# Substitutions in a nanobody against an Acidobacteriota PIN domain protein

The target is a PIN domain-containing protein from unclassified Acidobacteriota.

Target sequence: MADASGGARGGNLCHEIYGLAAISLWEVAKKVRLEKLLLPKDLPGWFADALAPTIEVLPMTAQVVTDAMRLPEFPNRDPADELIVASARVHKLILVTTDAKLKDYHHARVHYFKPALRAKRT

Starting nanobody, numbered sequentially: EVQLLESGGGLVQPGGSLRLSCAASGRLPFILSMAWFRQAPGKERELVSEIILFYPPNYADSVKGRFTISRDNSKNTLYLQMNSLKPEDTAVYYCNAILLEYGSEYDYWGQGTLVTVSS

Predicted structure:
């Protein structure tokens, strides 16, 4: 799963506040419903574990939506990706993503992280 | 300084179960991923399962449906529930964490815990 669904506050990671764009919760739930994603427990239990005390869910405000519609040179048309990137931009966070399409997006602060299982060819 | 300490390994019969734990201690900046690797005698270390950020876990094909990775962020502890164990699961299991600090990734490993599956 190549989601750009999380972020950390830029320049101050030692304070341990991590942001999650609200649309990312919907994306996970949708993929489970469509059987494109298998979770180790039911959806409410998984969310409870994933949203441990240090994760702040970032709401879809008018400011976020406005920025999402005005993203310069954005590499795809996925509404969830637009909202995730816009959430990071509006909140001045570093977007941490495993989505290679976003790694060179220069209009956001992006840290690309390549999953080990996706990197393995054997 | 970050330290990872594995526990829960041992000797088990085929079809049995074990639960591995990995306790993380020390100063913990942003955690990008936590993972379990294993290394069987004479083989290269291989990834068993990983949790990246808050994304759903990934598993190696050889363990899907039998192993379950989970993480308790309140205790900074990673778990691996291993069910339906087979002799080919015999290996030293290592906990791995990748942390992000000032834009750089830092890779930490535990000492390993031995799992032996034998009749």

All structures and binding effects here are computed predictions, not experimental findings.

## Round 1: Y55R

In CDR2, Y55 touched the target's M1, D3 and T98 and hydrogen-bonded to the D3 backbone. Y55R probably made no difference to binding, so the starting design remained the reference, meaning the best design so far. Arginine hydrogen-bonded to target T98 and the binder repositioned, perhaps trading old contacts for equivalent ones.

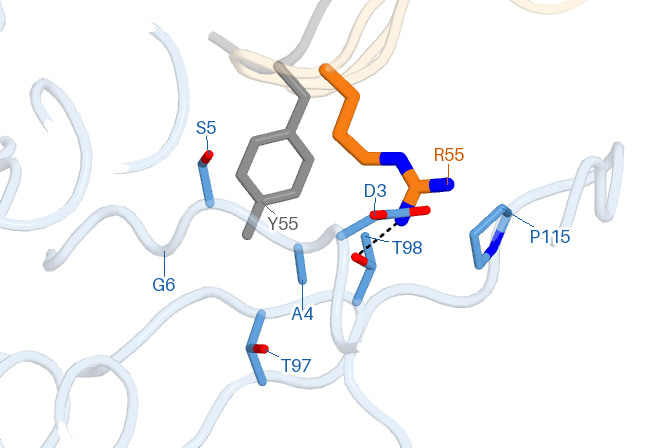
Y55R near target D3 and T98, with the old side chain gray, the new one orange and target residues blue. Here and below, any dashes link polar atoms that lie close in one sampled model; some don't hold up in repeat predictions, and the text doesn't count them.

## Round 2: F30G, L100R, G103E

CDR1's F30 lay against target Y18 and V96, while in CDR3, L100 contacted target H111 and G103 grazed it. Predicted affinity for the variant stayed about the same, and it was not kept. G30 made a backbone hydrogen bond to target Y18, and R100 reached target I94, possibly offsetting the missing ring.

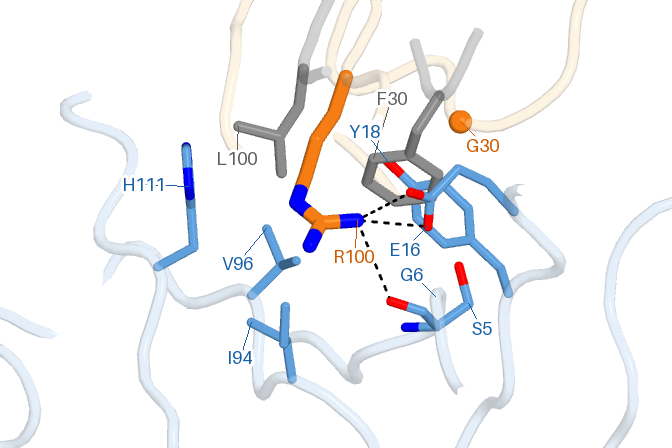
F30G and L100R with target Y18, I94, V96 and H111.

## Round 3: P56Y

P56, in CDR2, rested on the target's L37, L39 and W46. The predicted effect of P56Y on target engagement was a large improvement, making this the new reference. Tyrosine contacted target A2, K31 and L37 and hydrogen-bonded to K31. The binder resettled, with its P57 covering target L37 and L39. The gain likely came from adding a large ring with a polar tip while keeping those leucines covered.

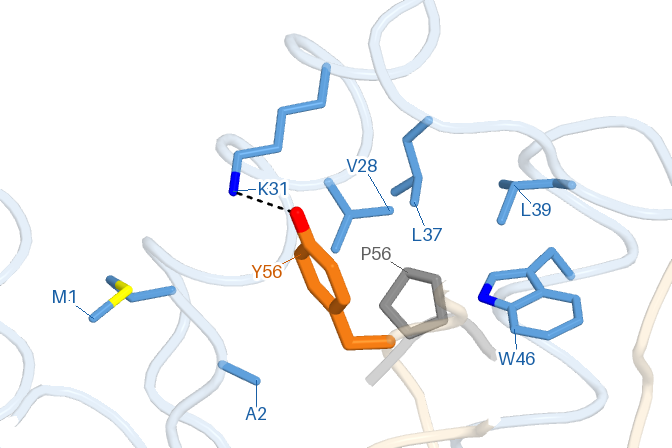
P56Y among target A2, K31, L37, L39 and W46.

## Round 4: L100R

L100 still sat against target H111. Introducing L100R alone lowered predicted affinity, and it was dropped. Arginine kept that contact, so the contacts do not explain the loss. In round 2, the other substitutions or the different background may have hidden a cost.

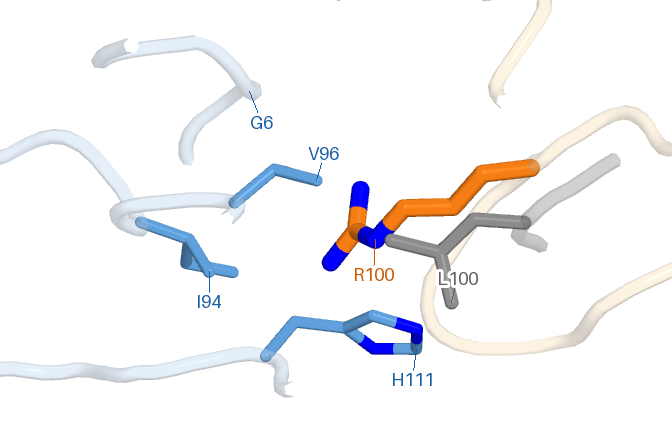
L100R beside target H111.

## Round 5: E50L

CDR2's E50 touched target P115 and A116 and hydrogen-bonded to the backbone of A116 and L117. With the reference as the baseline, E50L lowered predicted affinity and was discarded. Leucine found no stable partner, and the binder moved, pulling its framework L47 off target A116 and L117. A carboxylate can accept hydrogen bonds from exposed backbone NH groups and leucine cannot, which likely explains the loss.

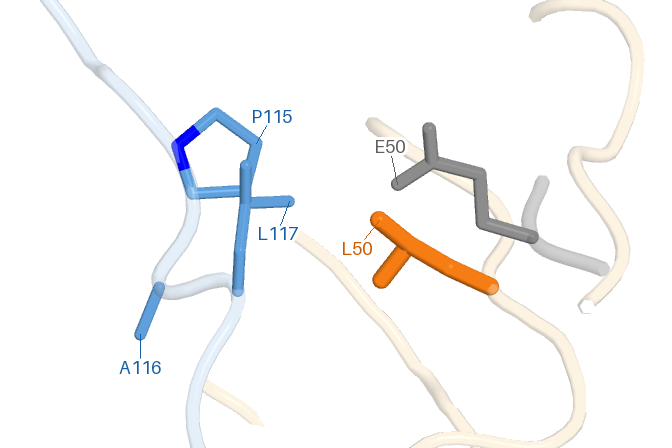
E50L beside target P115, A116 and L117.

## Round 6: R27S, E50L, G103I

CDR1's R27 had no lasting target contact, E50 held the target backbone, and G103 brushed target H111. What this trio produced was much weaker predicted binding, and none was kept. L50 touched only target P115, S27 remained free and I103 made marginal contacts. The drop exceeded that of E50L alone, suggesting a further cost from one or both companions.

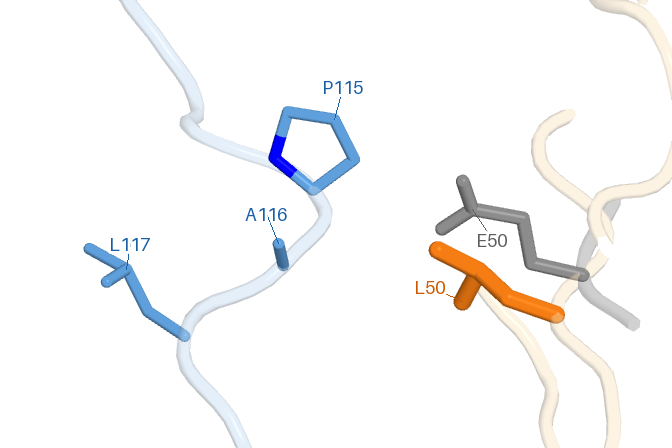
E50L with target P115, A116 and L117.

## Round 7: L28H, L32D

In CDR1, L28 had no consistent partner, while L32 leaned on target F113. The pair probably impaired binding severely and was set aside. The complex could not be placed reliably, so its contacts are unknown. Putting a charge against phenylalanine is a plausible cause, though L28H could have contributed.

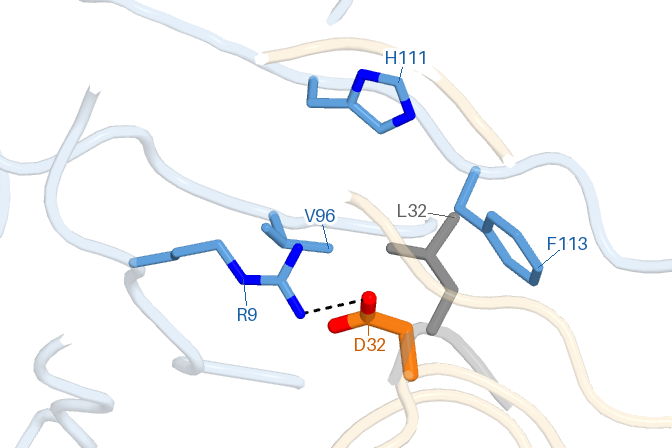
L32D near target H111 and F113.

## Round 8: P57V, E105D

P57 covered target L37 and L39, and CDR3's E105 lay against target H111 and hydrogen-bonded to it. Predicted affinity for the variant went down, leaving the reference unchanged. The shorter D105 kept the hydrogen bond but not the packing, and V57 lost both leucines. Either reduction in contact could account for the result.

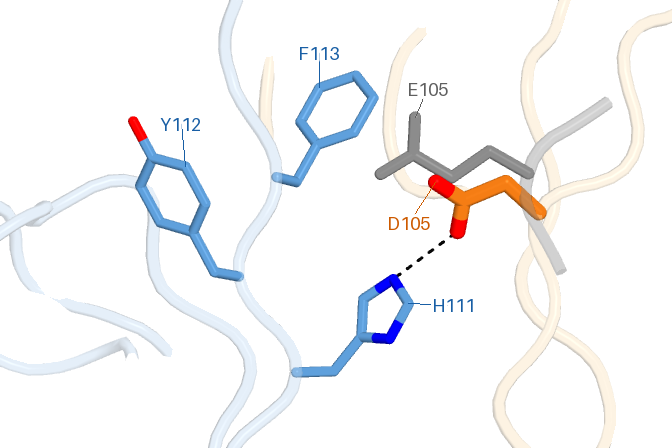
E105D beside target H111 and F113.

## Round 9: I31N, F54V

The backbone of CDR1's I31 hydrogen-bonded to target Y18, and CDR2's F54 nestled among target Y18, L20 and I55. Modelled target engagement was greatly reduced, so neither substitution was retained. N31 lost its contact and V54 only skimmed the target as the binder moved. Valine may be too small for this hydrophobic patch, although it was not tested alone.

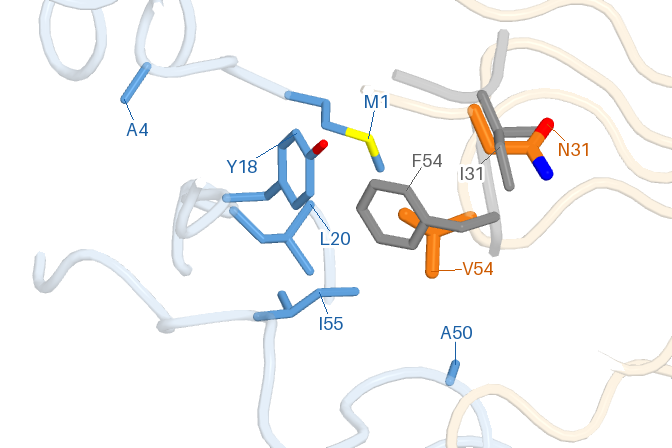
I31N and F54V near target Y18, L20 and I55.

## Round 10: N58E, I98R

CDR2's N58 touched target L117, while CDR3's I98 had no persistent contact in the reference. Introducing N58E and I98R raised predicted affinity, and both entered the reference. E58 formed a salt bridge with target R118, and R98 hydrogen-bonded to the target's K114 backbone, though E50 lost its bond to target L117. Either new polar interaction with the target's C-terminal stretch could explain the gain.

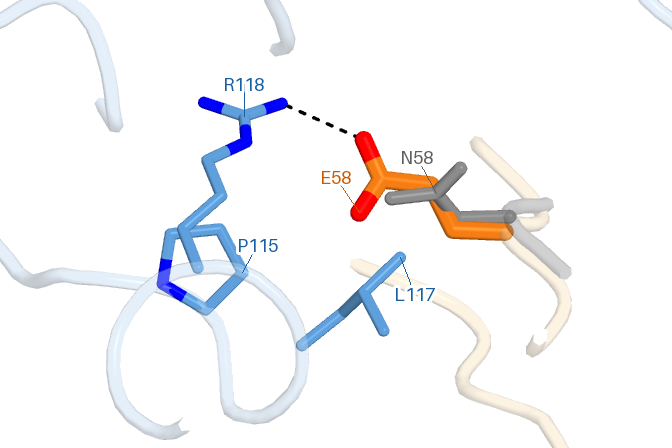
N58E near target L117 and R118.

## Round 11: E50G, Y56G

E50 hydrogen-bonded to the target's A116 backbone, and Y56 engaged target A2, K31 and L37. Against the reference, the two glycines lowered predicted affinity sharply and were rejected. Both barely reached the target, and the binder settled differently, bringing framework F37 against target L117 and R118. Those contacts apparently could not replace the deleted side chains.

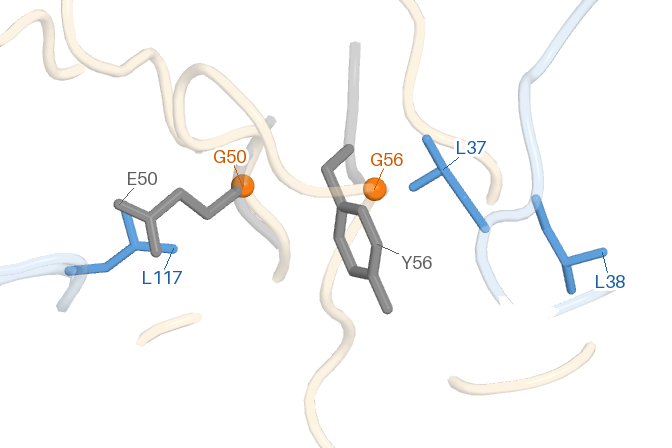
E50G and Y56G near target L37, L38 and L117, with the old binder superposed on the new pose.

## Round 12: L32Y, Y59F

L32 contacted target F113, and CDR2's Y59 only grazed target L38 and L117. The pair produced much weaker predicted binding and was not carried forward. No trustworthy binding arrangement emerged. Tyrosine may be too bulky at position 32, but Y59F's share is unknown.

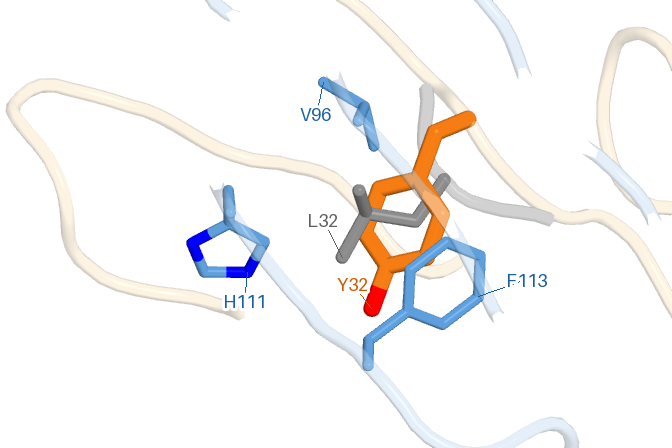
L32Y near target V96, H111 and F113, with the variant superposed on the earlier pose.

## Round 13: Y59M

Y59 again lay at the edge of target L38 and L117. Y59M probably left binding about the same, and the reference stood. Methionine just brushed target L117. This position seems peripheral, which casts more suspicion on L32Y in round 12.

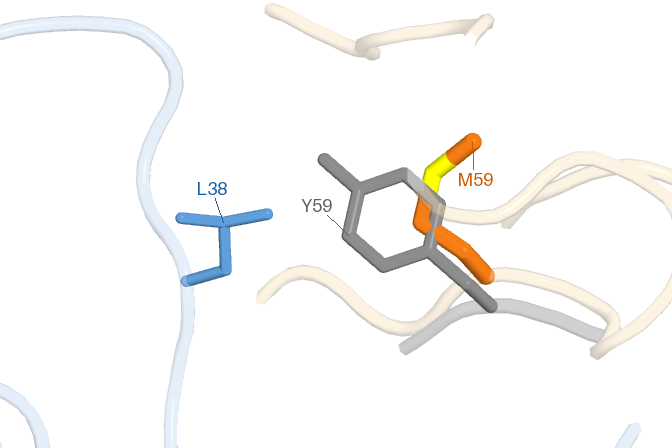
Y59M near target L38.

## Round 14: F30Y, L53W

F30 rested on target Y18 and V96, and CDR2's L53 on target A4, V96 and F113. Predicted affinity for the variant fell steeply, and it was discarded. Y30 exchanged target V96 for E16, while W53 kept leucine's partners and added target T97. Binder Y56 and P57 each lost some contact. The contacts do not clearly explain so large a drop, though crowding by the bigger side chains is possible.

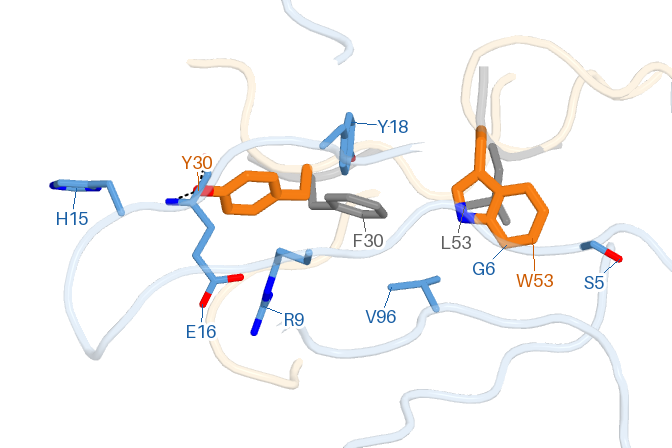
F30Y and L53W around target E16, Y18 and V96.

## Round 15: I51L, Y55H, P57S

Within CDR2, I51 skimmed target W46, Y55 touched target L20 and V28 and bonded through its backbone to W46, and P57 covered target L37, L39 and W46. The computed effect on engagement was a large reduction, so the reference stayed. L51 and S57 made no lasting contact, and H55 touched target V28 and W46 but lost L20 and the hydrogen bond. Smaller, polar residues probably covered this hydrophobic surface poorly.

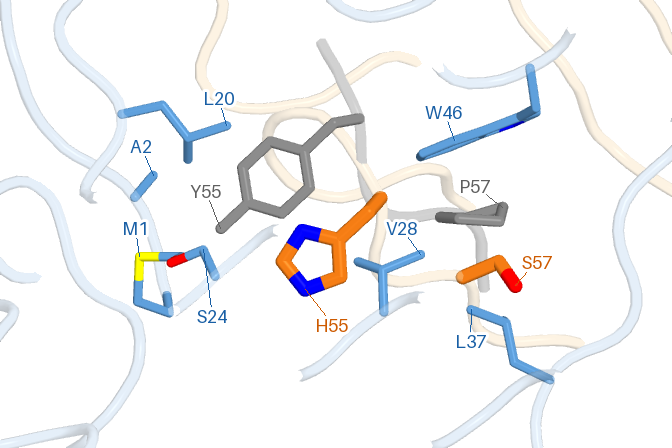
Y55H and P57S near target L20, V28, L37 and W46.

## Round 16: F54Y, Y55I, G103D

F54 contacted target Y18, L20 and I55, Y55 lay on target L20 and V28, and G103 was barely in reach of target H111. Introducing the three raised predicted affinity, giving a new reference. Binder I55 fitted among target L20, S24, V28 and L51, keeping the backbone bond to W46, and Y56 now hydrogen-bonded to target S24. Y54 retained only target I55, and D103 stayed marginal. Better aliphatic packing at binder position 55 is a plausible reason, but no variant isolated it.

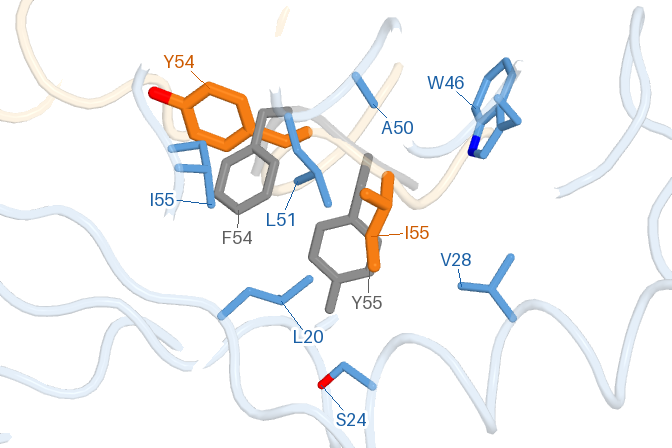
F54Y and Y55I among target L20, S24, V28, L51 and I55.

## Round 17: P29G, I55G, Y56P

CDR1's P29 grazed target Y18, binder I55 filled its hydrophobic site, and Y56 touched target M1 and V28 and bonded to S24. Relative to the reference, these substitutions lowered predicted affinity greatly and were dropped. G29 gained a backbone bond to target Y18, but G55 only brushed target W46 and P56 contacted just L37. The binder moved and P57 lost its partners, suggesting that positions 55 to 57 work as a unit.

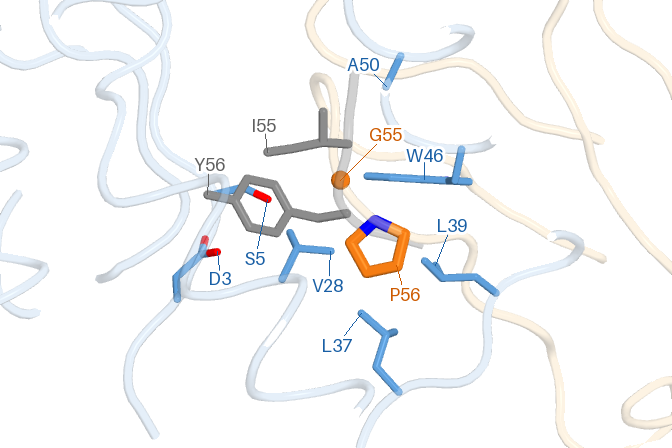
I55G and Y56P near target V28, L37, L39 and W46.

## What the predictions favor

The best design came from round 16 and carried F54Y, Y55I, P56Y, N58E, I98R and G103D. Its predicted binding was far better than the start's, with a confidently modelled interface.

Final sequence: EVQLLESGGGLVQPGGSLRLSCAASGRLPFILSMAWFRQAPGKERELVSEIILYIYPEYADSVKGRFTISRDNSKNTLYLQMNSLKPEDTAVYYCNARLLEYDSEYDYWGQGTLVTVSS

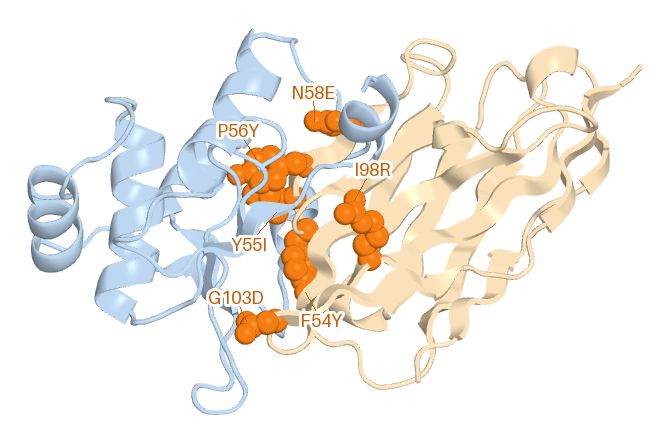
The final complex, with the target pale blue, the binder pale orange and the changed side chains as orange spheres.

CDR2 carried much of the interface. The predictions favor an aromatic at 54, isoleucine at 55 against target L20, V28 and L51, tyrosine at 56, and proline at 57 over target L37, L39 and W46. P56Y was the only gain traced to a single substitution.

Along the target's C-terminal stretch, they favor E50 and R98 for backbone hydrogen bonds, beside hydrophobic L47 and I52. E58 arrived with R98, but its salt bridge to target R118 was absent from the final model. Against the target's V96, H111 and F113, they favor leucines at binder positions 32, 53 and 100, with E105 bonding to H111. Position 59 appeared more forgiving.

The predictions argue against leucine at 50 and arginine at 100, each unfavorable alone. Evidence from combined substitutions also warns against glycine at 50, 55 or 56, valine at 54, replacing P57, a charged or bulky residue at 32, and enlarging 30 and 53 together.